Side-chain replacements in a nanobody directed at the methyltransferase RsmD

The nanobody covers a patch of the 16S rRNA (guanine(966)-N(2))-methyltransferase RsmD from Atribacterota where the end of a helix and nearby loops meet several strands. Leucine and isoleucine side chains lie there alongside arginines and other polar residues. The structures and binding effects described here all come from computational prediction, and none has been measured.

Target sequence: MGYLYITGGSIRNRKIIGPQNQKTRPMQAFLRKTLFDLMPLSLKKSIIWDIFAGSGAIGLEALSRGAGKVFFVEKDIKMTTVIGRNVKLCGFQEQSQVLLADFFDLKRWVSRVEPPEIVFLDPPFPINPVEVLEKMYNLFELVKNSLIVIRFSKKSSPSLECPFYRVIIRRAYGDSALLFGSFE

Starting nanobody sequence: QVQLQQSGGGLVQAGGSLRLSCAASGRTGSIFVMGWFRQAPGKEREFVGGIAWVDGETTYADSVRGRFTISRDDAKATVYLQMNSLKPEDTAVYYCATFGFWTYGGRFRLDQIWGQGTQVTVSS

A model of the two together, with the target as the first chain:
């Protein structure tokens, strides 16, 4: 258990509380900075889904960089408590909605969200990233215009191929891969 | 609006090389990625490779890694796909595409603009 740091935007260098789950490996600050540096400098007014949110670092980074609203989806109540504390520490209460829900149980959370411009999928090991993309594809009408970003372990899925998911860029970082893509 | 004009392509013997071009014009300032895709007869369109506009880094599908190279000419807003050591399995219509973030009412959105396609045929 430790601290994470926001890497850019309005609250750059803000310290936030790290994961309370010993099995979770948070995306390092270097990887978060690299992810957001590939995107436009301002996410102004964008609606973001931070799925498998953990400590909320990805969603909080997006808010610091100008996102209008983040929906955090996380099934672990200890981690949703951490997200809530981090949202308060960062001053993003009005732009954040924390949803205690299992992503795979769509009925528990989907009615409480707005269509997003960007979806971040950071499933923990050992969740199969193809199953995550398949489940998200069930929400096609909500996410058909969204950039879908997924991180996964290269060991569990060295070449992730889904016919309905159009990859537009792939990055590798250590044992992790990031895909940027859209549904078709 | 961004417009894409593809050129290059054609018939080549196995082991040969081709270079495809994709020139972007119009409102090119919000391009996030330019990528190459291909569709073989009876198959789904598949990713070939892409270049991130911010840092110029490239990514390739495993099936073409080491044989295909993406480069760009920033002055002309043009990307190239250099295809070497071509195989009959590379036969497909090749598309370039831009993926960009455009502002609509103060919100950015992902838009996709596709080129017209270029036939590449590799004979044995």
């Amino acid at each position: 258990m430790g601290y994470l740091y926001i890497t850019g935007g309005s609250i750059r260098n803000r310290k936030i509380i790290g994961p309370q789950n010993q099995k979770t490996r948070p995306m390092q600050a270097f990887l978060r900075k690299t992810l957001f540096d590939l995107m436009p400098l301002s996410l102004k007014k964008s609606i973001i889904w931070d799925i498998f949110a953990g400590s909320g670092a990805i969603g909080l980074e997006a808010l610091s960089r100008g996102a209008g609203k983040v929906f955090f989806v996380e099934k672990d109540i200890k981690m949703t408590t951490v997200i809530g504390r981090n949202v308060k520490l960062c001053g993003f209460q009005e732009q954040s909605q924390v949803l205690l829900a299992d992503f795979f149980d769509l009925k528990r959370w989907v009615s409480r969200v707005e269509p997003p411009e960007i979806v971040f999928l950071d499933p923990p090991f050992p969740i199969n990233p193809v199953e995550v993309l398949e489940k998200m594809y069930n929400l096609f009408e909500l996410v058909k215009n969204s950039l879908i970003v997924i991180r996964f372990s290269k060991k569990s899925s060295p070449s992730l191929e889904c016919p309905f998911y159009r990859v537009i860029i792939r990055r590798a970082y250590g044992d992790s891969a990031l895909l940027f893509g859209s549904f078709e | 609006q961004v417009q894409l004009q593809q050129s290059g392509g054609g018939l080549v013997q196995a082991g040969g090389s081709l270079r495809l071009s994709c020139a972007a014009s119009g409102r090119t300032g919000s391009i996030f990625v330019m990528g190459w895709f291909r569709q073989a007869p009876g198959k789904e369109r598949e990713f070939v490779g892409g270049i991130a506009w911010v840092d110029g880094e490239t990514t390739y599908a495993d099936s073409v890694r080491g044989r295909f190279t993406i480069s760009r000419d920033d002055a002309k807003a043009t990307v190239y796909l250099q295809m070497n050591s071509l195989k009959p399995e590379d036969t497909a219509v090749y598309y370039c595409a831009t993926f960009g973030f455009w502002t609509y009412g103060g919100r950015f959105r992902l838009d996709q603009i596709w080129g017209q396609g270029t036939q590449v045929t590799v004979s044995s």

Numbering is sequential along each chain and follows no antibody scheme. Replaced residues belong to the nanobody, and the residues they touch belong to RsmD. Each variant is built on and compared with the template, the best design up to that point.

The first variant has leucine in place of Phe32 in CDR1, and isoleucine in place of Phe99 and leucine in place of Gln112 in CDR3. Phe32 rests on the target's Leu38, Met39, Leu147 and Phe180, Phe99 meets Ile168, and Gln112 hydrogen-bonds to Arg166 and Ser182. The predicted effect is negative, and the variant cannot be placed reliably. Removing two rings and a hydrogen-bonding amide together may cost too much.

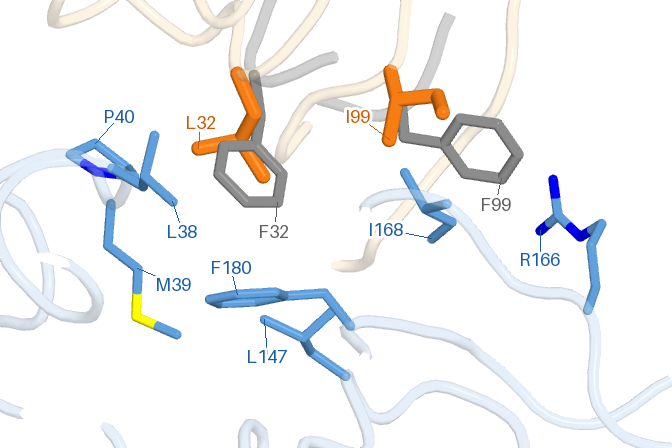
Leucine in place of Phe32 and isoleucine in place of Phe99, with old side chains gray, new ones orange and target residues, including Leu38, Leu147 and Ile168, blue. The close-ups each come from a single predicted structure, whose polar contacts are dashed; the text counts only contacts that most of the models share.

Next, CDR3 receives leucine in place of Phe108, which touches Leu43, and phenylalanine in place of Leu110, which touches Leu147. This variant is expected to be a much stronger binder and becomes the template. Phe110 lies against Ser146 as well as Leu147, Leu108 only grazes the target, and the binder's Arg109 gains a hydrogen bond to Asn145. The broader ring at 110 plausibly fills its site better, although the two replacements are not separated.

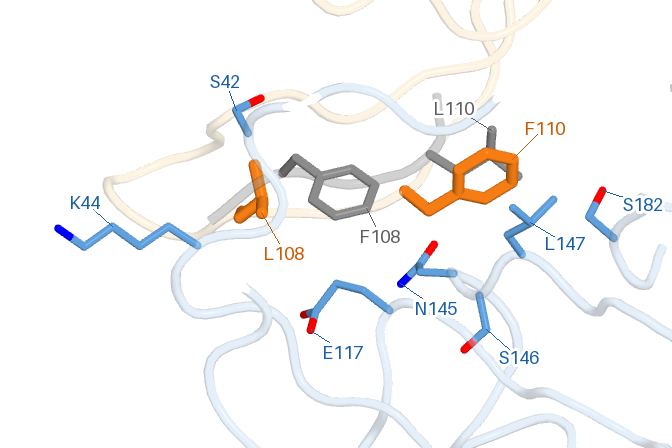
Phenylalanine in place of Leu110 and leucine in place of Phe108, with target Glu117, Asn145, Ser146 and Leu147.

Histidine in place of Phe101 is combined with leucine in place of Arg109. In the template, Phe101 contacts Pro40, Glu117 and Ile118, and Arg109 bonds to Asn145. The calculation strongly disfavors the pair and yields no dependable binding mode. Histidine is probably too polar for the proline and isoleucine, and a leucine side chain cannot hydrogen-bond.

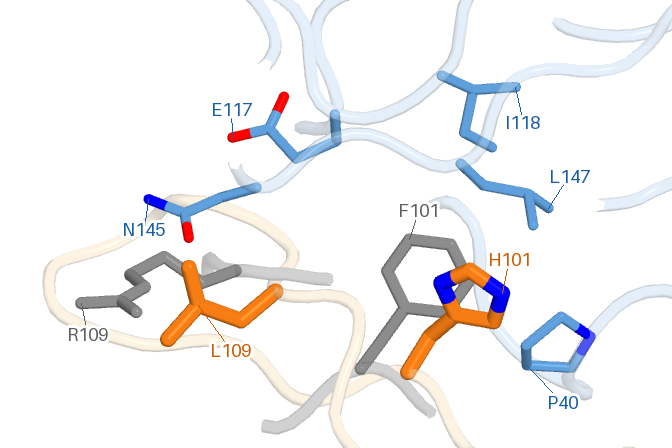
Histidine in place of Phe101 and leucine in place of Arg109, with target Pro40, Ile118 and Asn145.

Another variant carries serine in place of Gly29, alanine in place of Val54 in CDR2, and leucine in place of Phe101. Gly29 has no consistent partner, Val54 touches Leu38, and Phe101 sits as before. Predicted binding is essentially unchanged, and the template stays. Ala54 still reaches Leu38, while Leu101 keeps only Pro40. The binder's Leu108 gains contact with Lys44, and its Arg109 loses the bond to Asn145. Smaller nonpolar residues seem tolerable at 54 and 101, though gains and losses may cancel.

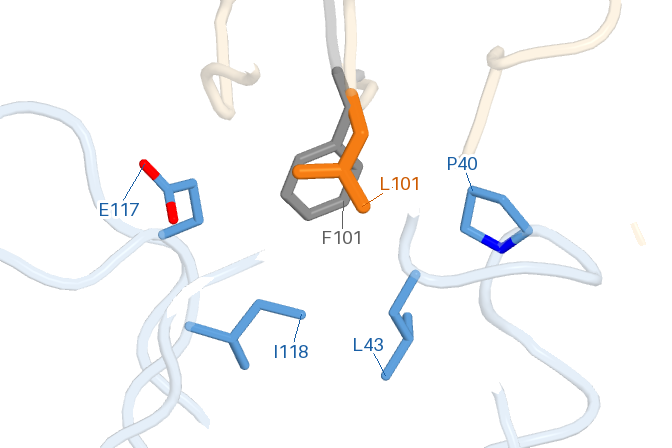
Leucine in place of Phe101, with target Pro40, Leu43, Glu117 and Ile118.

Leucine in place of Phe99, threonine in place of Phe110 and tyrosine in place of Gln112 are then tested together. Phe99 lies on Arg166 and Ile168, Phe110 lies on Ser146 and Leu147, and Gln112 bonds to Arg166. The combination is computed to be very unfavorable, and its position on the target is uncertain. Loss of both phenylalanines probably strips CDR3 of much of its nonpolar contact.

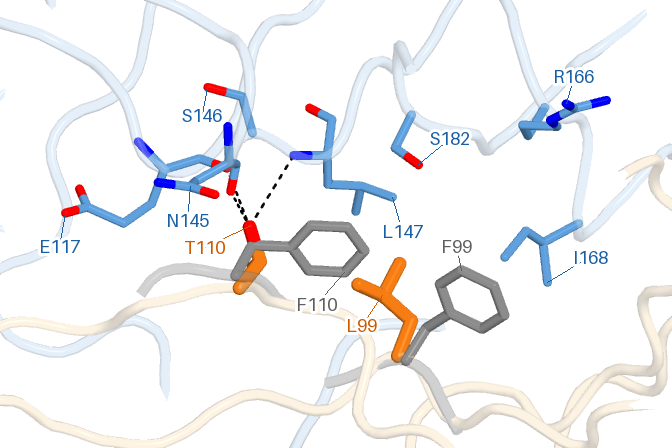
Threonine in place of Phe110 and leucine in place of Phe99, with target Ser146, Leu147, Arg166 and Ile168.

The next variant has leucine in place of Phe32, valine in place of Ala52 in CDR2, and phenylalanine in place of Trp102 in CDR3. Phe32 spreads over Leu38, Met39, Leu147, Ile168 and Phe180, Ala52 skims Leu38, Ile169 and Arg171, and Trp102 has no regular contact. The predicted effect is positive, and all three replacements enter the template. Leu32 settles on Leu147 and Ile169, Val52 also meets Ile169, and Phe102 stays clear. The binder's Thr59 loses a hydrogen bond to the Arg170 backbone. A closer aliphatic fit around Ile169 may outweigh that loss, and Leu32 alone is unlikely to explain the first variant's result.

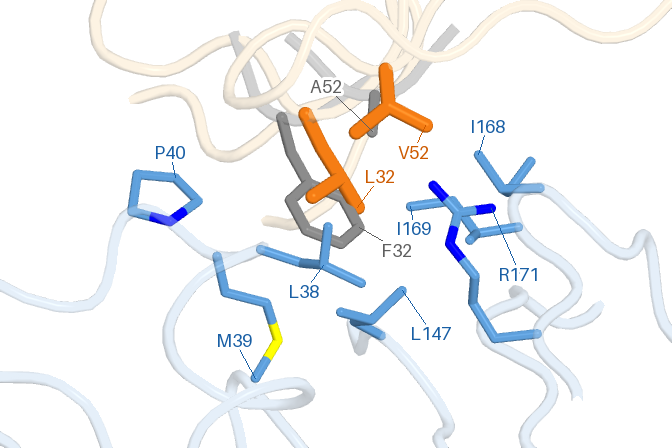
Leucine in place of Phe32 and valine in place of Ala52, with target Leu38, Leu147 and Ile169.

Phenylalanine in place of Val52, which rests on Ile169, is paired with tyrosine in place of Phe110. In this template Phe110 contacts Ser146, Leu147, Ile168 and Ser182 and forms a backbone-to-backbone hydrogen bond with Asn145. A much weaker binder is expected. Phe52 adds Leu38 and Arg171, and the binder's Arg109 gains a salt bridge to Glu117, but Tyr110 retains only Ser146 and Leu147. Either enlarged side chain may push CDR3 out of its fit.

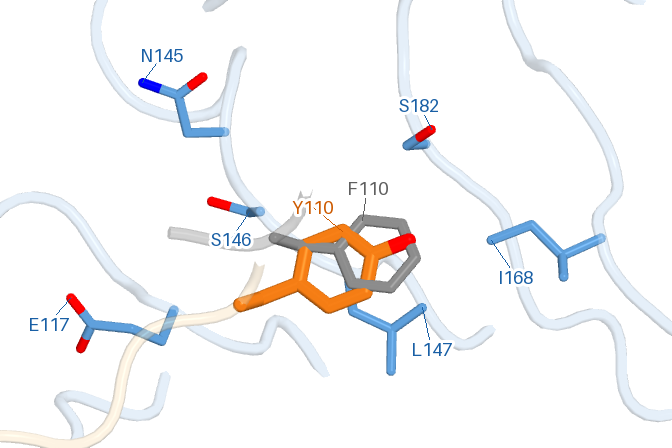
Tyrosine in place of Phe110, with target Asn145, Ser146, Leu147, Ile168 and Ser182.

Proline in place of Ser30 and methionine in place of Leu108 alter residues that just brush Pro40 and Glu117, respectively. The calculation disfavors this variant. Pro30 now presses on Pro40 and Met108 reaches Leu43, so the contacts do not explain the result. Proline may restrict the CDR1 backbone.

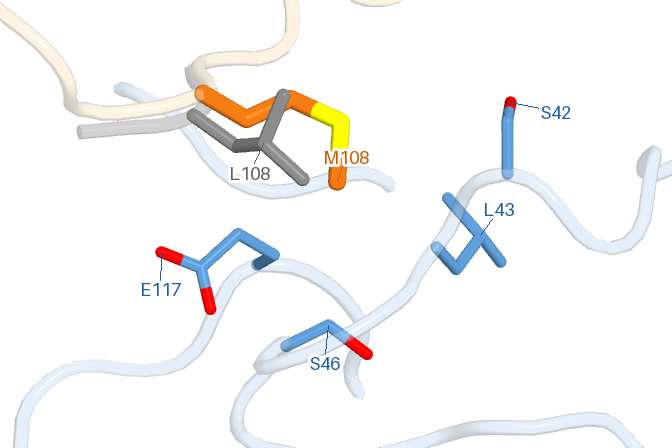
Methionine in place of Leu108, with target Ser42, Leu43, Ser46 and Glu117.

Isoleucine in place of Val54, next to Leu38, accompanies asparagine in place of Phe110, in the site around Leu147. The predicted effect is strongly negative, with no well-defined complex. A small amide is probably a poor substitute for a ring against Leu147 and Ile168, and the extra bulk at 54 may also matter.

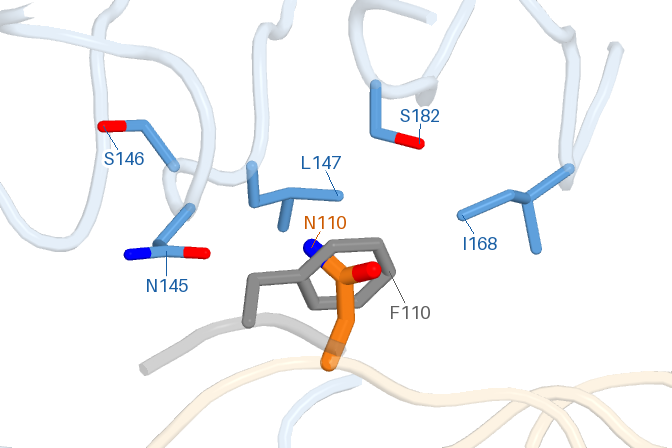
Asparagine in place of Phe110, with target Ser146, Leu147, Ile168 and Ser182.

Glycine in place of Ser30, at the edge of Pro40, is tested with alanine in place of Val54, on Leu38. This pair is computed to be favorable and is carried into the template. Both positions keep their partners, and the binder's Glu57 now lies against Arg171. The smaller residues may let the loops settle closer. Ala54 was earlier part of a neutral variant, so its own share is unclear.

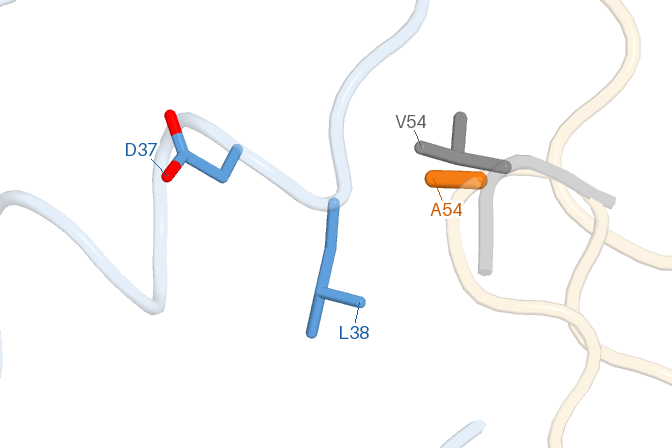
Alanine in place of Val54, with target Asp37 and Leu38.

Tyrosine in place of Ile31, which marginally touches Pro40, comes with valine in place of Phe110, which spans Ser146, Leu147, Ile168 and Ser182. The variant is expected to be a weaker binder. Tyr31 stays peripheral, and Val110 keeps the Asn145 backbone bond but misses Ile168 and Ser182. The binder's Leu32, Phe99 and Phe101 lose Ile169, Arg166 and Pro40, respectively. Valine appears too short for the site.

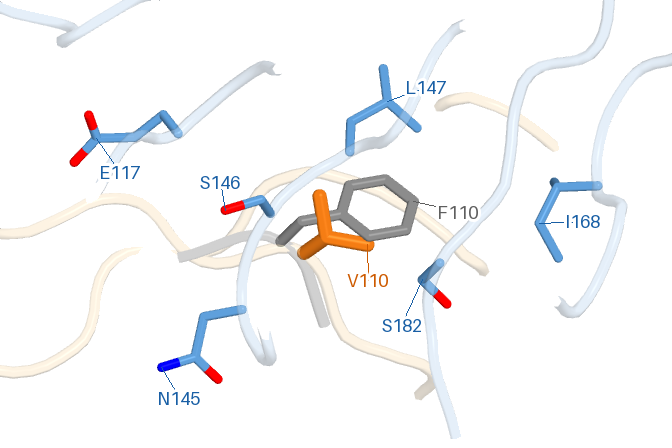
Valine in place of Phe110, with target Asn145, Leu147, Ile168 and Ser182.

A related variant has tyrosine in place of Gly29, on the fringe of Pro40 and Leu41, and leucine in place of Phe110, in its site around Leu147. The calculation disfavors it. Tyr29 makes only glancing contact, while Leu110 holds Leu147 alone and loses the backbone bond. Added bulk at the rim seems not to compensate for reduced contact at 110.

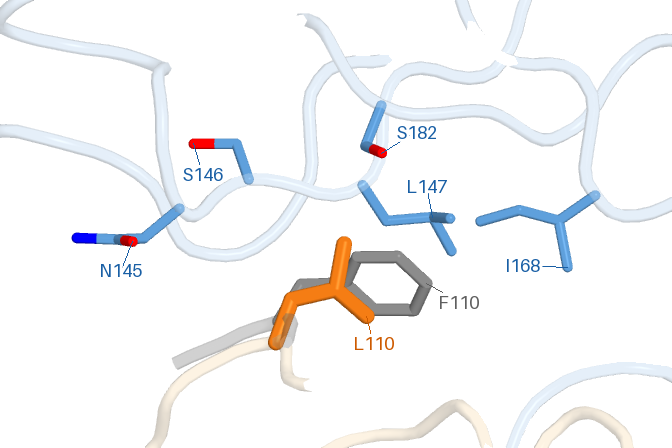
Leucine in place of Phe110, with target Asn145, Ser146, Leu147 and Ile168.

Histidine in place of Phe101 and asparagine in place of Phe110 change two rings that both touch Leu147, with Phe101 also covering Pro40, Glu117 and Ile118. The computed effect is strongly unfavorable, and no reliable arrangement emerges. As in the earlier variants with either residue, polar groups probably suit these largely nonpolar sites poorly.

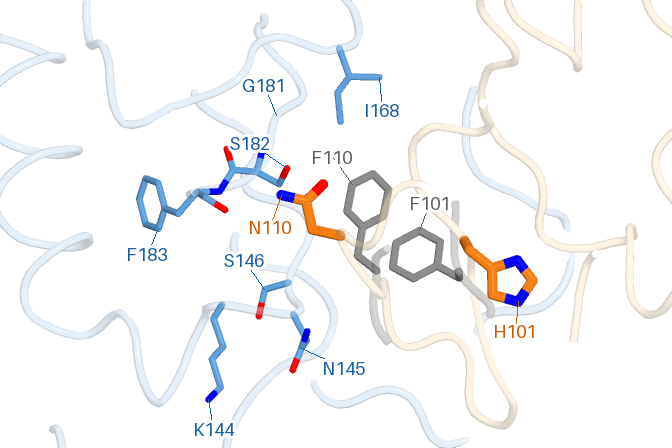
Asparagine in place of Phe110 and histidine in place of Phe101, laid onto the template's pose, with target Asn145, Ser146, Ile168 and Ser182.

Glutamate in place of Phe99, which lies on Arg166 and Ile168, is combined with methionine in place of Phe110, which also reaches Ile168. The predicted effect is strongly negative. Glu99 forms a salt bridge with Arg166 but stays against Ile168, and Met110 keeps the backbone bond while losing Ile168 and Ser182. The salt bridge may not repay the cost of putting a charge beside isoleucine and removing both rings.

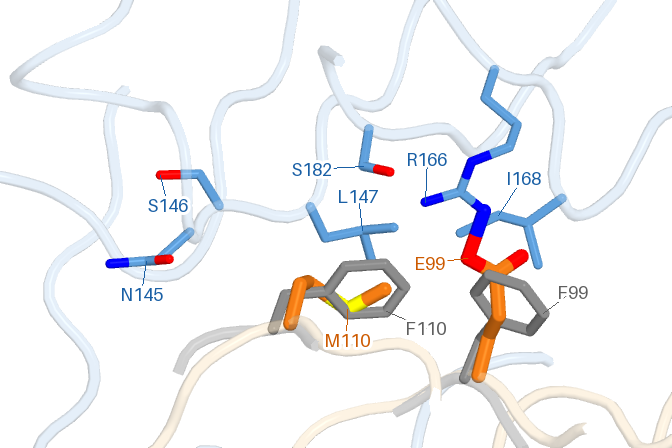
Methionine in place of Phe110 and glutamate in place of Phe99, with target Asn145, Leu147, Arg166 and Ile168.

The following variant has aspartate in place of Gly30, glutamine in place of Leu108 and serine in place of Phe110. The first two template residues lightly touch Pro40 and Glu117, whereas Phe110 has extensive contacts around Leu147. It is expected to be a far weaker binder and cannot be positioned with confidence. Serine probably leaves the Phe110 site mostly empty, though the other replacements may contribute.

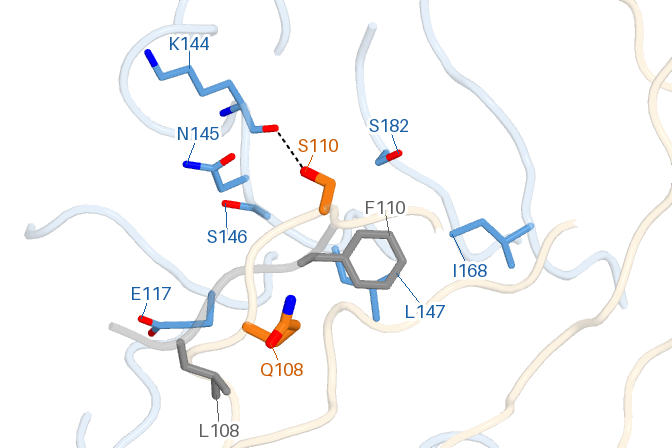
Serine in place of Phe110 and glutamine in place of Leu108, with target Glu117, Ser146, Leu147 and Ile168.

Aspartate in place of Ala54, on Leu38, is tested with leucine in place of Phe101, on Pro40, Glu117, Ile118 and Leu147. The pair is computed to be unfavorable. Leu101 keeps all of these but Glu117, Asp54 remains against Leu38, and the binder's Leu32 shifts from Ile169 to Ile168. Because Leu101 appeared in a neutral variant, a charge against Leu38 is the likelier cause.

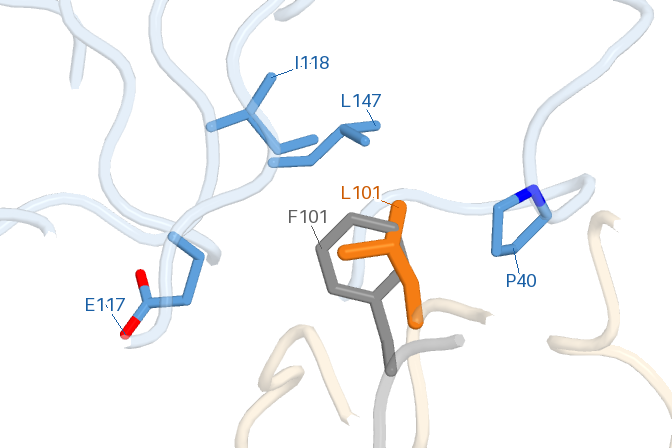
Leucine in place of Phe101, with target Pro40, Glu117, Ile118 and Leu147.

Phenylalanine in place of Leu32 and leucine in place of Phe110 restore two starting residues. Both template side chains touch Leu147, with Leu32 extending to Ile169 and Phe110 to Ile168 and Ser182. The calculation strongly disfavors the exchange. Phe32 adds Leu38, Met39, Pro40 and Phe180, but Leu110 loses Ile168 and Ser182. The ring seems more useful at 110 than at 32.

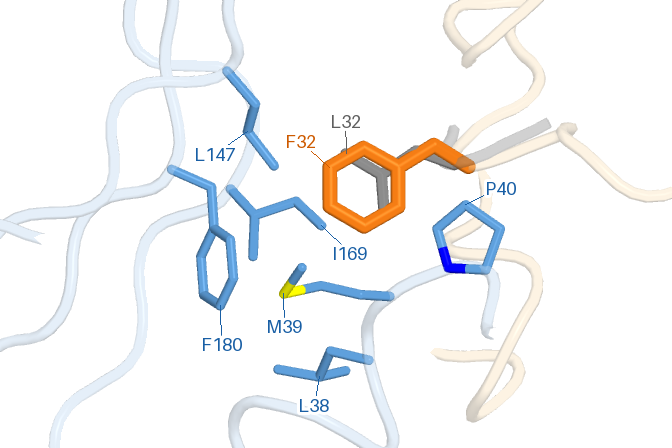
Phenylalanine in place of Leu32, with target Leu38, Met39, Leu147, Ile169 and Phe180.

Tyrosine in place of Ile31, near Pro40, is paired with phenylalanine in place of Leu32, on Leu147 and Ile169. The predicted effect is negative. Tyr31 remains marginal, Phe32 again touches a wider area, and the binder's Glu57 no longer lies against Arg171. The bulkier CDR1 may disturb the seating of CDR2, although either replacement could be responsible.

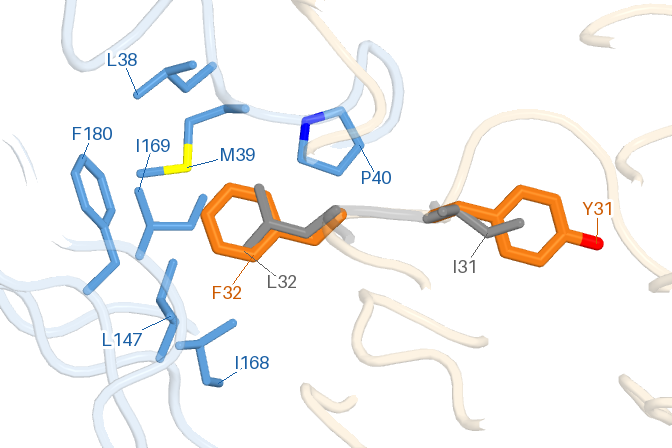
Phenylalanine in place of Leu32 and tyrosine in place of Ile31, with target Leu38, Pro40, Leu147 and Ile169.

The best design overall is the template carrying Gly30, Leu32, Val52, Ala54, Phe102, Leu108 and Phe110. Its interface is modelled with confidence, and it is expected to be a much stronger binder than the starting nanobody.

Final sequence: QVQLQQSGGGLVQAGGSLRLSCAASGRTGGILVMGWFRQAPGKEREFVGGIVWADGETTYADSVRGRFTISRDDAKATVYLQMNSLKPEDTAVYYCATFGFFTYGGRLRFDQIWGQGTQVTVSS

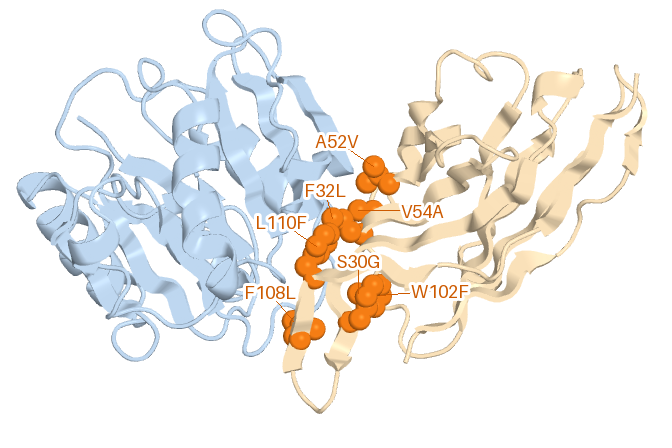
The whole final complex, with the target pale blue, the binder pale orange and side chains that differ from the start as orange spheres.

The predictions favor a binder that covers the target's Leu147, Ile168 and Ile169 with closely fitted nonpolar side chains. Since replacements were always made in groups, individual preferences are inferred. The most consistent is phenylalanine at 110, against Ser146, Leu147, Ile168 and Ser182, with its backbone bonded to Asn145: every variant that replaces it is disfavored. The binder's Phe99 suits Arg166 and Ile168, and its Phe101 suits Pro40 and Ile118, where leucine may be tolerated.

In CDR1 and CDR2 the calculation favors modest size: leucine at 32 and valine at 33 and 52 around the target's Ile169, alanine at 54 against Leu38, and glycine at 30. Polar contacts border this core, with the binder's Asp55 and Glu57 forming salt bridges to Arg171, its Arg109 bonding to Asn145 and its Gln112 to Arg166. The predictions argue against polar or charged side chains at 54, 99, 101 and 110, and against added aromatic bulk at 29, 31, 32 and 52, even where such replacements bring a new salt bridge or a wider contact.